Interviewer: How does a small protein grip a surface where hydrophobic side chains lie among acidic and basic ones? That is the problem at this site on a metal-dependent phosphohydrolase from Bacillota.

The target sequence is: MFDILKAKESFMNYVRQFDLTNDKIHLKLVHTLEVVRTTEYLCLYENITGVERDLAYLIALLHDIGRFEQIKRFNSFDDRNIDHAKLGVQVLFKEGMIRNFIDDDQYDEIIEKAIAYHSLYKIPNNLEPSLLKQVLLIRDSDKLDNFRVKNIESIQTLFSISDADFYSQRVSQNILKDIENHTLILKENRHNEVDMWVSYMAFVFDLNFKSSYLFIRENDYIHRNMERLHFTGDLKEDMLFVEKTCQSYVEEKCM

The starting design, a 65-residue minibinder, is: DFFSDKDYKYALSVLGRLEEAIKELLDKGFSPEEVIEVILELQLRTGSIVPLSFIREFIKKVASR

Here is the predicted structure of the unmutated complex.
Amino acid sequence: MFDILKAKESFMNYVRQFDLTNDKIHLKLVHTLEVVRTTEYLCLYENITGVERDLAYLIALLHDIGRFEQIKRFNSFDDRNIDHAKLGVQVLFKEGMIRNFIDDDQYDEIIEKAIAYHSLYKIPNNLEPSLLKQVLLIRDSDKLDNFRVKNIESIQTLFSISDADFYSQRVSQNILKDIENHTLILKENRHNEVDMWVSYMAFVFDLNFKSSYLFIRENDYIHRNMERLHFTGDLKEDMLFVEKTCQSYVEEKCM
Amino acid sequence: DFFSDKDYKYALSVLGRLEEAIKELLDKGFSPEEVIEVILELQLRTGSIVPLSFIREFIKKVASR
Repeated sequence: MFDILKAKESFMNYVRQFDLTNDKIHLKLVHTLEVVRTTEYLCLYENITGVERDLAYLIALLHDIGRFEQIKRFNSFDDRNIDHAKLGVQVLFKEGMIRNFIDDDQYDEIIEKAIAYHSLYKIPNNLEPSLLKQVLLIRDSDKLDNFRVKNIESIQTLFSISDADFYSQRVSQNILKDIENHTLILKENRHNEVDMWVSYMAFVFDLNFKSSYLFIRENDYIHRNMERLHFTGDLKEDMLFVEKTCQSYVEEKCM
Repeated sequence: DFFSDKDYKYALSVLGRLEEAIKELLDKGFSPEEVIEVILELQLRTGSIVPLSFIREFIKKVASR
């Protein structure tokens, strides 16, 4: 038996050990709690209730434990040494941290797999329906909150570069092609921070629920994220193409 | 616009209740970073977490009055 209120208290106590005055670390805390809220929104619209809803809540609460552990163990958010989803699974299930959040072990496999798959470019085929639903919920909730994060956080916090350096860049041609084709952008195909910015707009091409698209439209995130930045020249023309393409896709999915 | 309506109102509802305490700490000579640490501790106890950028902006506005 598990209690999501107790789980949240345990999570809040866990994060006390980190320097929450660091903008990047604090961003991860807010992001985690907003992914929980976004998951609640999706569950409401998709009529997901009871234990299934509470399980989605817990998966959202714990999905980025690996990000906090990356800082604790390696003083870096860099995935090159160990992927944060893999580290999260290791800490929660091999090292037993999951017992701080839930005593009942009957859900451990579904929680482990949902966390393991939450950030993959492509998920495994033929997942059991109950697992698939949890995986799709956390993947959508995580992607949706990235629009909020990109709307409010500074370029320095997001990318560790100056505004001048960011605005001096150009969108790579292969990235614009991926946008035109309505596809996610592979991490290795991104050559600069402007490409990374565009790759987050491309998340609209990999959402699984109509309510996810309604969430983006209700918040006007495509326009707001483009409007908050001050693109000029050829870069502005490319970004207007990105905005129009992503906005049209969202509107189509809301119909 | 959802961000300026929802996120701002939530942040203001959390931080606005602390305005007099924030002003008092600043007047006593506490640094903005020391005030941030107090706010973060209160937010951890209550679970009412707002983005750090909003906390910094709110403290700046209180200090300027």

Designer: It has to cover the nonpolar patches while accommodating the charges around them. All structures and binding outcomes here are computed, not measured. Each variant is compared with the parent sequence, meaning the best design up to that point.

Interviewer: What happens with S4K and D7Y, in the binder's first helix?

Designer: The pair is predicted to strengthen binding and enters the parent sequence. D7 has no lasting contact, whereas Y7 rests against the target's E34, R148 and I152, though binder F3 loses I152. Position 4 only grazes the target either way. The broad aromatic ring is the likelier contributor, but the mutations arrive together.

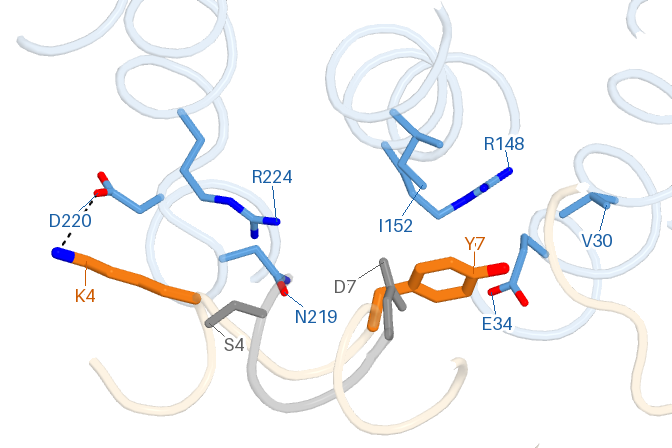
D7Y and S4K with target E34, R148, I152 and R224, showing old side chains in gray, new ones in orange and target residues in blue. Here and below, any dashes link polar atoms that lie close in one sampled model; some don't hold up in repeat predictions, and the text doesn't count them.

Interviewer: And L44N in the second helix, with I49L in the following loop?

Designer: That variant is strongly disfavored by the calculation, with no reliable bound arrangement. In the parent, L44 lies against target R16 and L20, and I49 against M12, L29 and L33. A polar amide and a differently branched side chain may disturb this largely hydrophobic patch, but I cannot divide the blame.

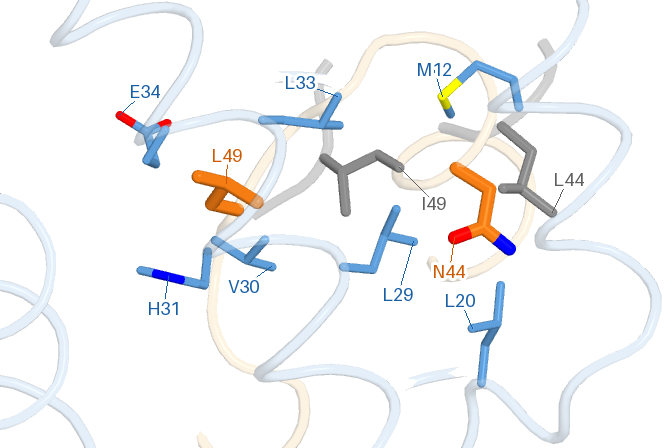
I49L and L44N overlaid on the parent pose, with target M12, L20, L29 and L33.

Interviewer: What about L40I, also in the second helix?

Designer: It is predicted to stabilize the complex and is carried forward. Leucine touches only target L20 in the parent, while isoleucine reaches L20, T21 and H26. Branching nearer the backbone seems to suit this spot, even though binder L52 gives up a backbone hydrogen bond to H26.

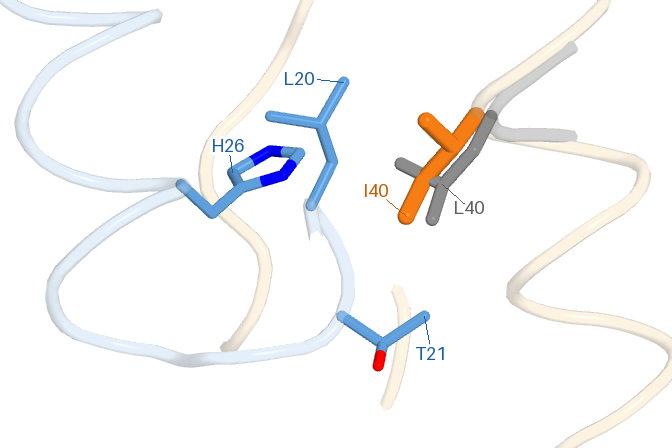
L40I with target L20, T21 and H26.

Interviewer: How does D5M fare, back in the first helix?

Designer: It underperforms in silico. D5 forms a salt bridge with target R224, while neutral methionine only brushes R224 and N151. The backbone hydrogen bond from binder V50 to target H26 also disappears. Losing the charge pair is a plausible cause.

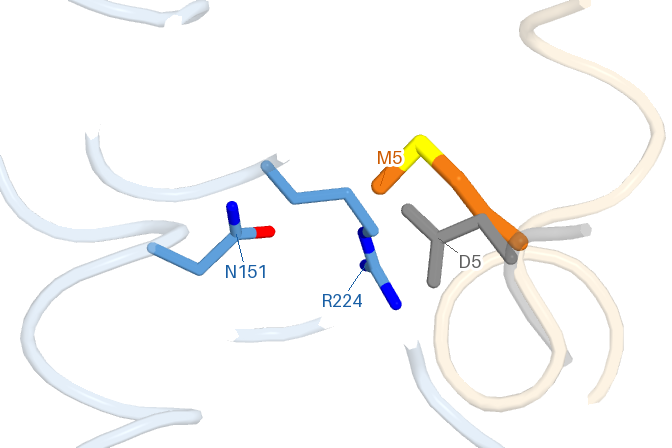
D5M with target N151 and R224.

Interviewer: Suppose D5F is combined with P51A, in the loop.

Designer: Together they are predicted to weaken binding sharply. F5 finds no stable partner in place of R224. P51 nestles against target V30 and I152, whereas alanine merely skims I152 and E153. Binder Y7 also loses E34 and R148, and new contacts elsewhere apparently do not compensate.

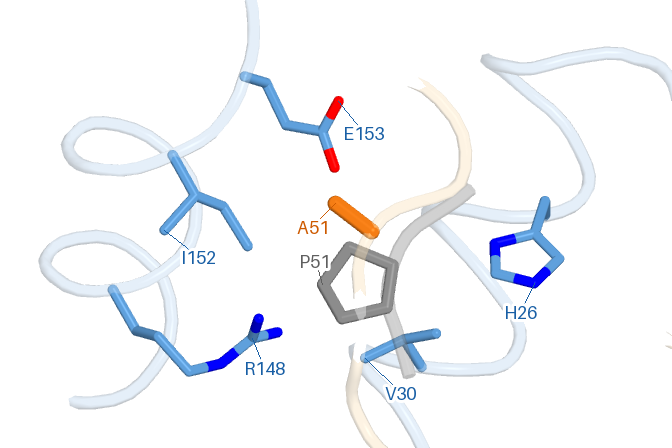
P51A with target V30, I152 and E153.

Interviewer: And D5S with L12I, both in the first helix?

Designer: The calculation disfavors them. Serine is polar but uncharged and hardly reaches target R224, and V50 again loses its hydrogen bond. Binder position 12 has no persistent target contact in either form, so I suspect the missing charge, without excluding an effect on the fold.

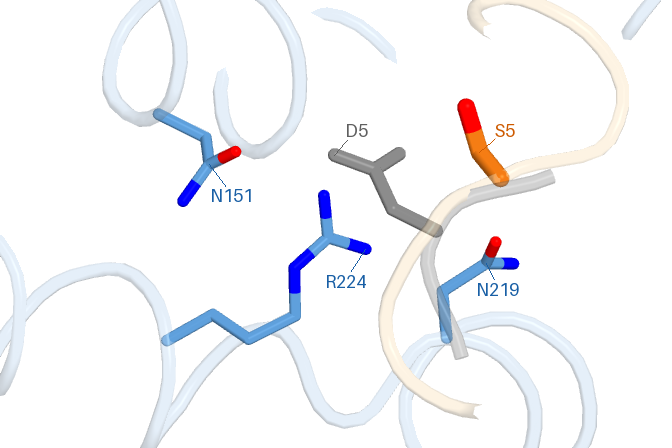
D5S with target N151 and R224.

Interviewer: What if P51A is paired with F2I, near the N-terminus?

Designer: This variant is predicted to destabilize the complex substantially. Neither residue at position 2 engages the target. A51 keeps only glancing contact with target V30 and I152, while binder D5 loses its salt bridge and Y7 loses E34 and R148. Both P51A variants displace those tyrosine contacts, suggesting that the rigid proline helps seat the binder, though it is never changed alone.

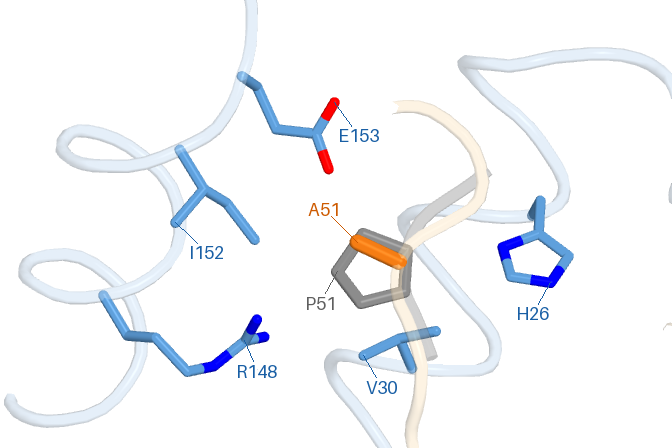
P51A with target H26, V30, I152 and E153.

Interviewer: How about I49M by itself?

Designer: It is predicted to diminish binding. Methionine keeps target L29 and L33 but trades M12 for H26. Binder L52 regains its backbone hydrogen bond, while V50's bond and the D5 salt bridge go. Hydrophobicity alone seems insufficient here, and isoleucine's compact, branched shape may matter.

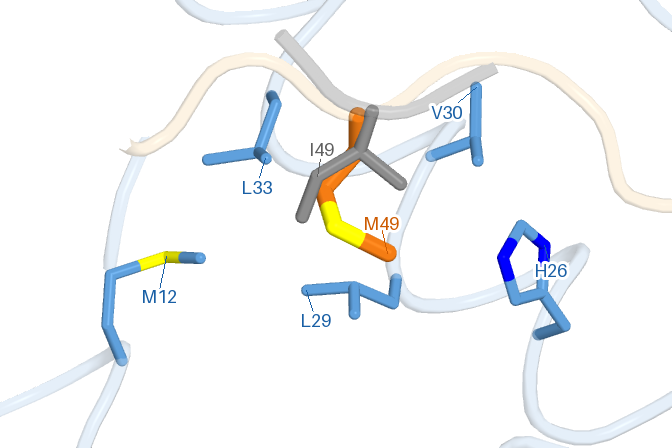
I49M with target M12, H26, L29 and L33.

Interviewer: What comes of the reversion I40L, with R56Y in the third helix?

Designer: It underperforms badly in silico. Leucine gives up target H26. R56 offers a salt bridge to target D23 and a hydrogen bond to the T21 backbone, and tyrosine keeps neither. Leucine is already the less favored residue at 40, and removing the positive charge probably adds to the cost.

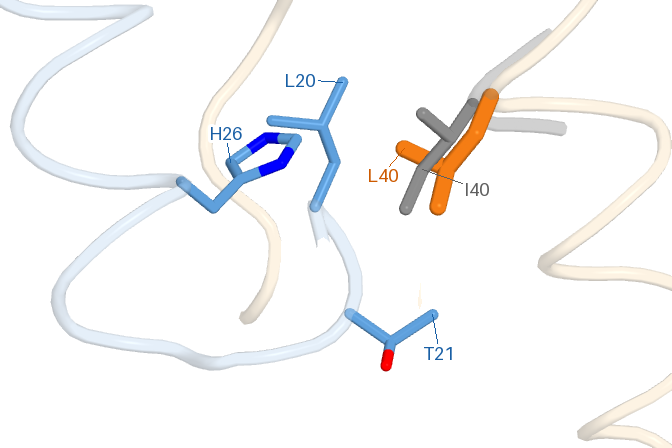
I40L with target L20, T21 and H26.

Interviewer: And L52R, in the third helix?

Designer: The calculation disfavors it heavily and settles on no dependable binding mode. L52 fits against target T21, D23 and H26. Arginine might seem a natural partner for D23, but its long, charged side chain probably cannot occupy the space that leucine fills.

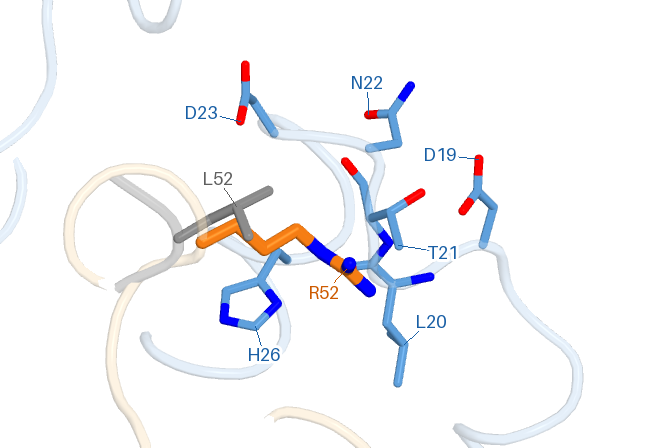
L52R overlaid on the parent pose, with target T21, D23 and H26.

Interviewer: What do I40H and L52Q do together?

Designer: They are predicted to weaken binding greatly, leaving the binder's placement uncertain. In the parent, I40 and L52 both lean on target T21 and H26. Making both more polar plausibly removes a shared hydrophobic contact, although their separate effects are unknown.

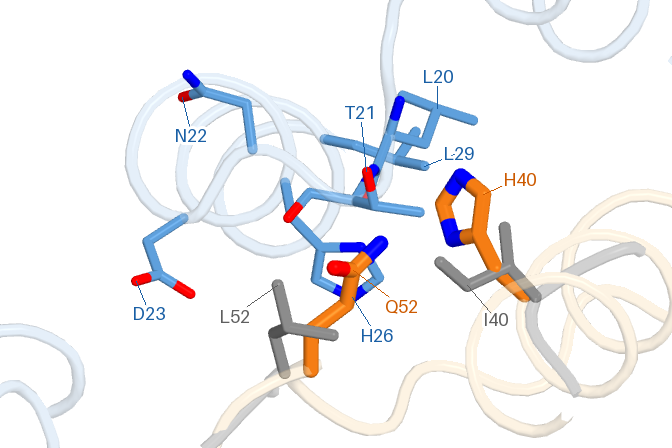
L52Q and I40H overlaid on the parent pose, with target L20, T21, D23 and H26.

Interviewer: Take I40V, with S53D in the third helix.

Designer: That pair is predicted to destabilize the complex. Valine, one carbon shorter, retains only target L20. S53 just grazes target I152, while aspartate brings negative charge near target D23 and E153. Binder R56 also loses its bond to T21. Reduced packing and repulsion could both contribute.

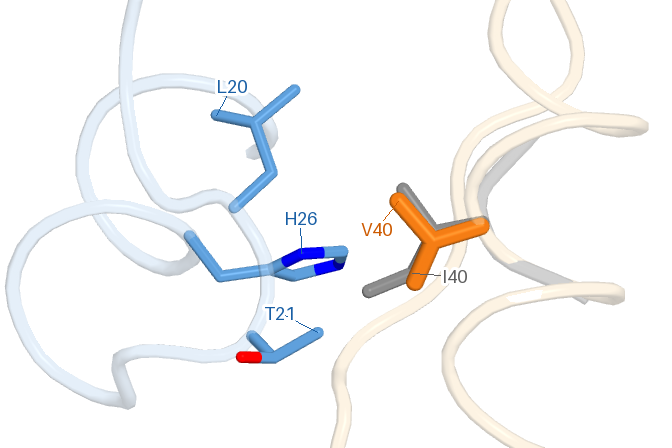
I40V with target L20, T21 and H26.

Interviewer: And I40T alone?

Designer: Predicted binding is greatly diminished. Threonine holds target L20 but loses T21 and H26. Binder I36 picks up T21, and Y7 loses target E34. Threonine branches as isoleucine does, so this position appears to need nonpolar bulk as well.

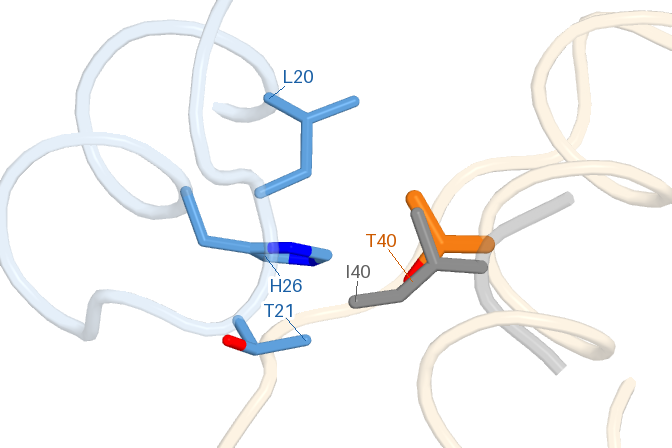
I40T with target L20, T21 and H26.

Interviewer: What is the result for L44A with R56E?

Designer: They underperform by a wide margin in silico, and no trustworthy docked structure emerges. Alanine would remove most of the side chain lying against target R16 and L20. Glutamate would put a negative charge beside target D23, where arginine pairs with it. Either could be costly.

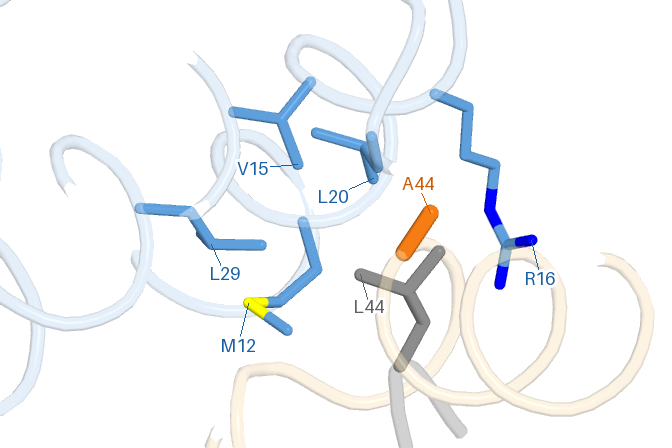
L44A overlaid on the parent pose, with target R16 and L20.

Interviewer: How does I40L do alongside L52P?

Designer: The combination is strongly disfavored by the calculation, again without a credible pose. Besides giving up isoleucine at 40, it replaces the leucine that meets target T21, D23 and H26. Proline is shorter and lacks a backbone NH, so it may alter both packing and local hydrogen bonding.

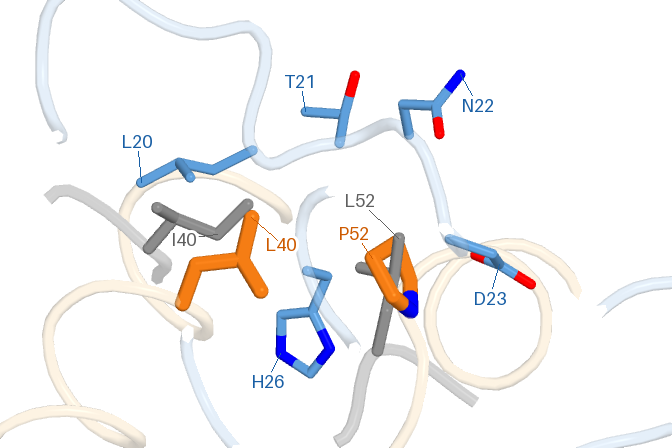
L52P and I40L with target L20, T21, D23 and H26.

Interviewer: What about Y7A?

Designer: It is predicted to weaken binding. The tyrosine lies against target E34 and R148, which alanine does not reach, and the binder's D5 salt bridge and V50 hydrogen bond vanish too. This single mutation supports a contribution from the tyrosine itself, perhaps partly by steadying other contacts.

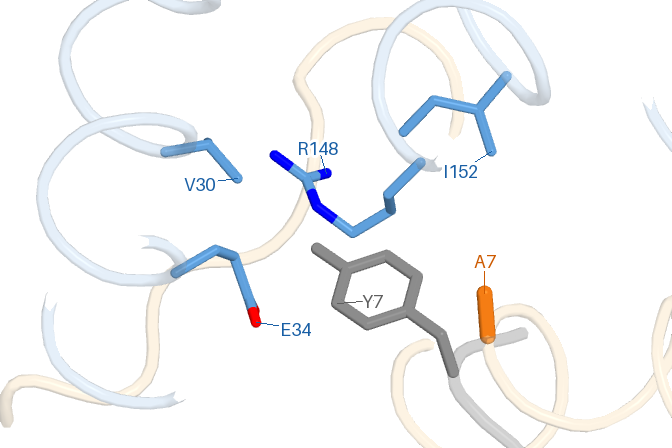
Y7A with target E34, R148 and I152.

Interviewer: And L44E?

Designer: It is predicted to destabilize the complex severely, with no convincing placement of the binder. Target R16 is nearby, but leucine packs against both that side chain and L20. I infer that position 44 needs a sizeable nonpolar surface, which also fits the asparagine and alanine variants.

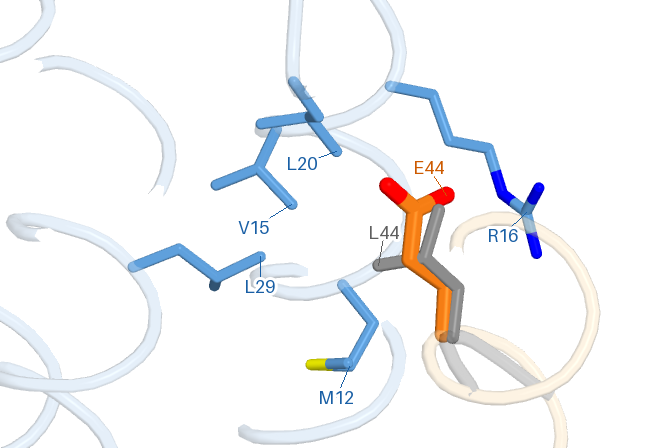
L44E overlaid on the parent pose, with target R16 and L20.

Interviewer: What happens with Y10R and L18Q, in the first helix?

Designer: They are predicted to boost binding considerably, and both are kept. Y10 only brushes target R37, whereas R10 forms a salt bridge with target E34 and packs against R37 despite their like charges. Binder Y8 gains a hydrogen bond to target N151, and binder G47 a backbone bond to target K8, while R56 loses its bond to T21. Position 18 makes no sustained contact either way, so R10 is the likelier cause, though it is not isolated.

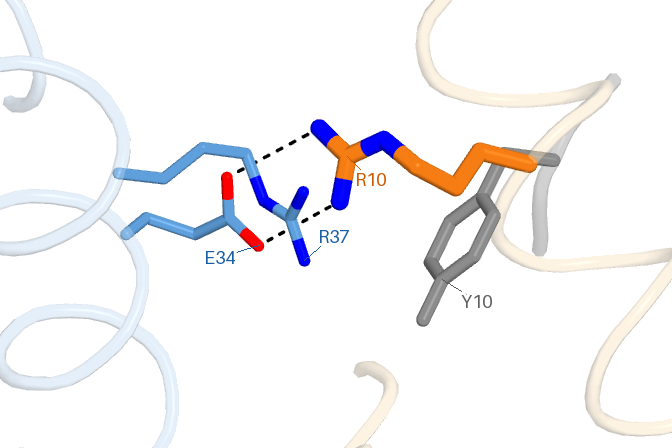
Y10R with target E34 and R37.

Interviewer: Which design comes out best overall?

Designer: That one, carrying S4K, D7Y, Y10R, L18Q and L40I. It far outperforms the starting design in silico, with a confidently predicted interface.

Its sequence is: DFFKDKYYKRALSVLGRQEEAIKELLDKGFSPEEVIEVIIELQLRTGSIVPLSFIREFIKKVASR

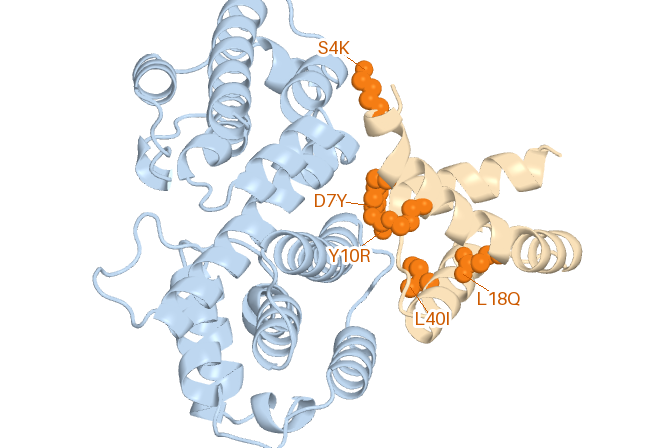
The final complex, with the target in pale blue, the binder in pale orange and side chains that differ from the start as orange spheres.

Interviewer: So what does this target want from a binder?

Designer: The predictions favor a closely fitted nonpolar center: binder I40 and L52 around target T21 and H26, L44 against R16 and L20, and I49 against M12, L29 and L33. They favor tyrosine at 7, beside target E34, R148 and I152, and probably proline at 51, against V30 and I152.

Around that center, they point to complementary charges, with binder R10 facing target E34 and R56 facing D23, although both are changed only in pairs. Binder E41 also pairs with target R16 but is never varied. Aspartate is preferred at 5, though its bridge to target R224 is not among the final design's contacts.

The calculations argue against shrinking the central side chains or making them polar, and probably against adding acids near target D23 and E153. Above all, they disfavor a charge at binder position 44 or 52, even with an opposite charge close by.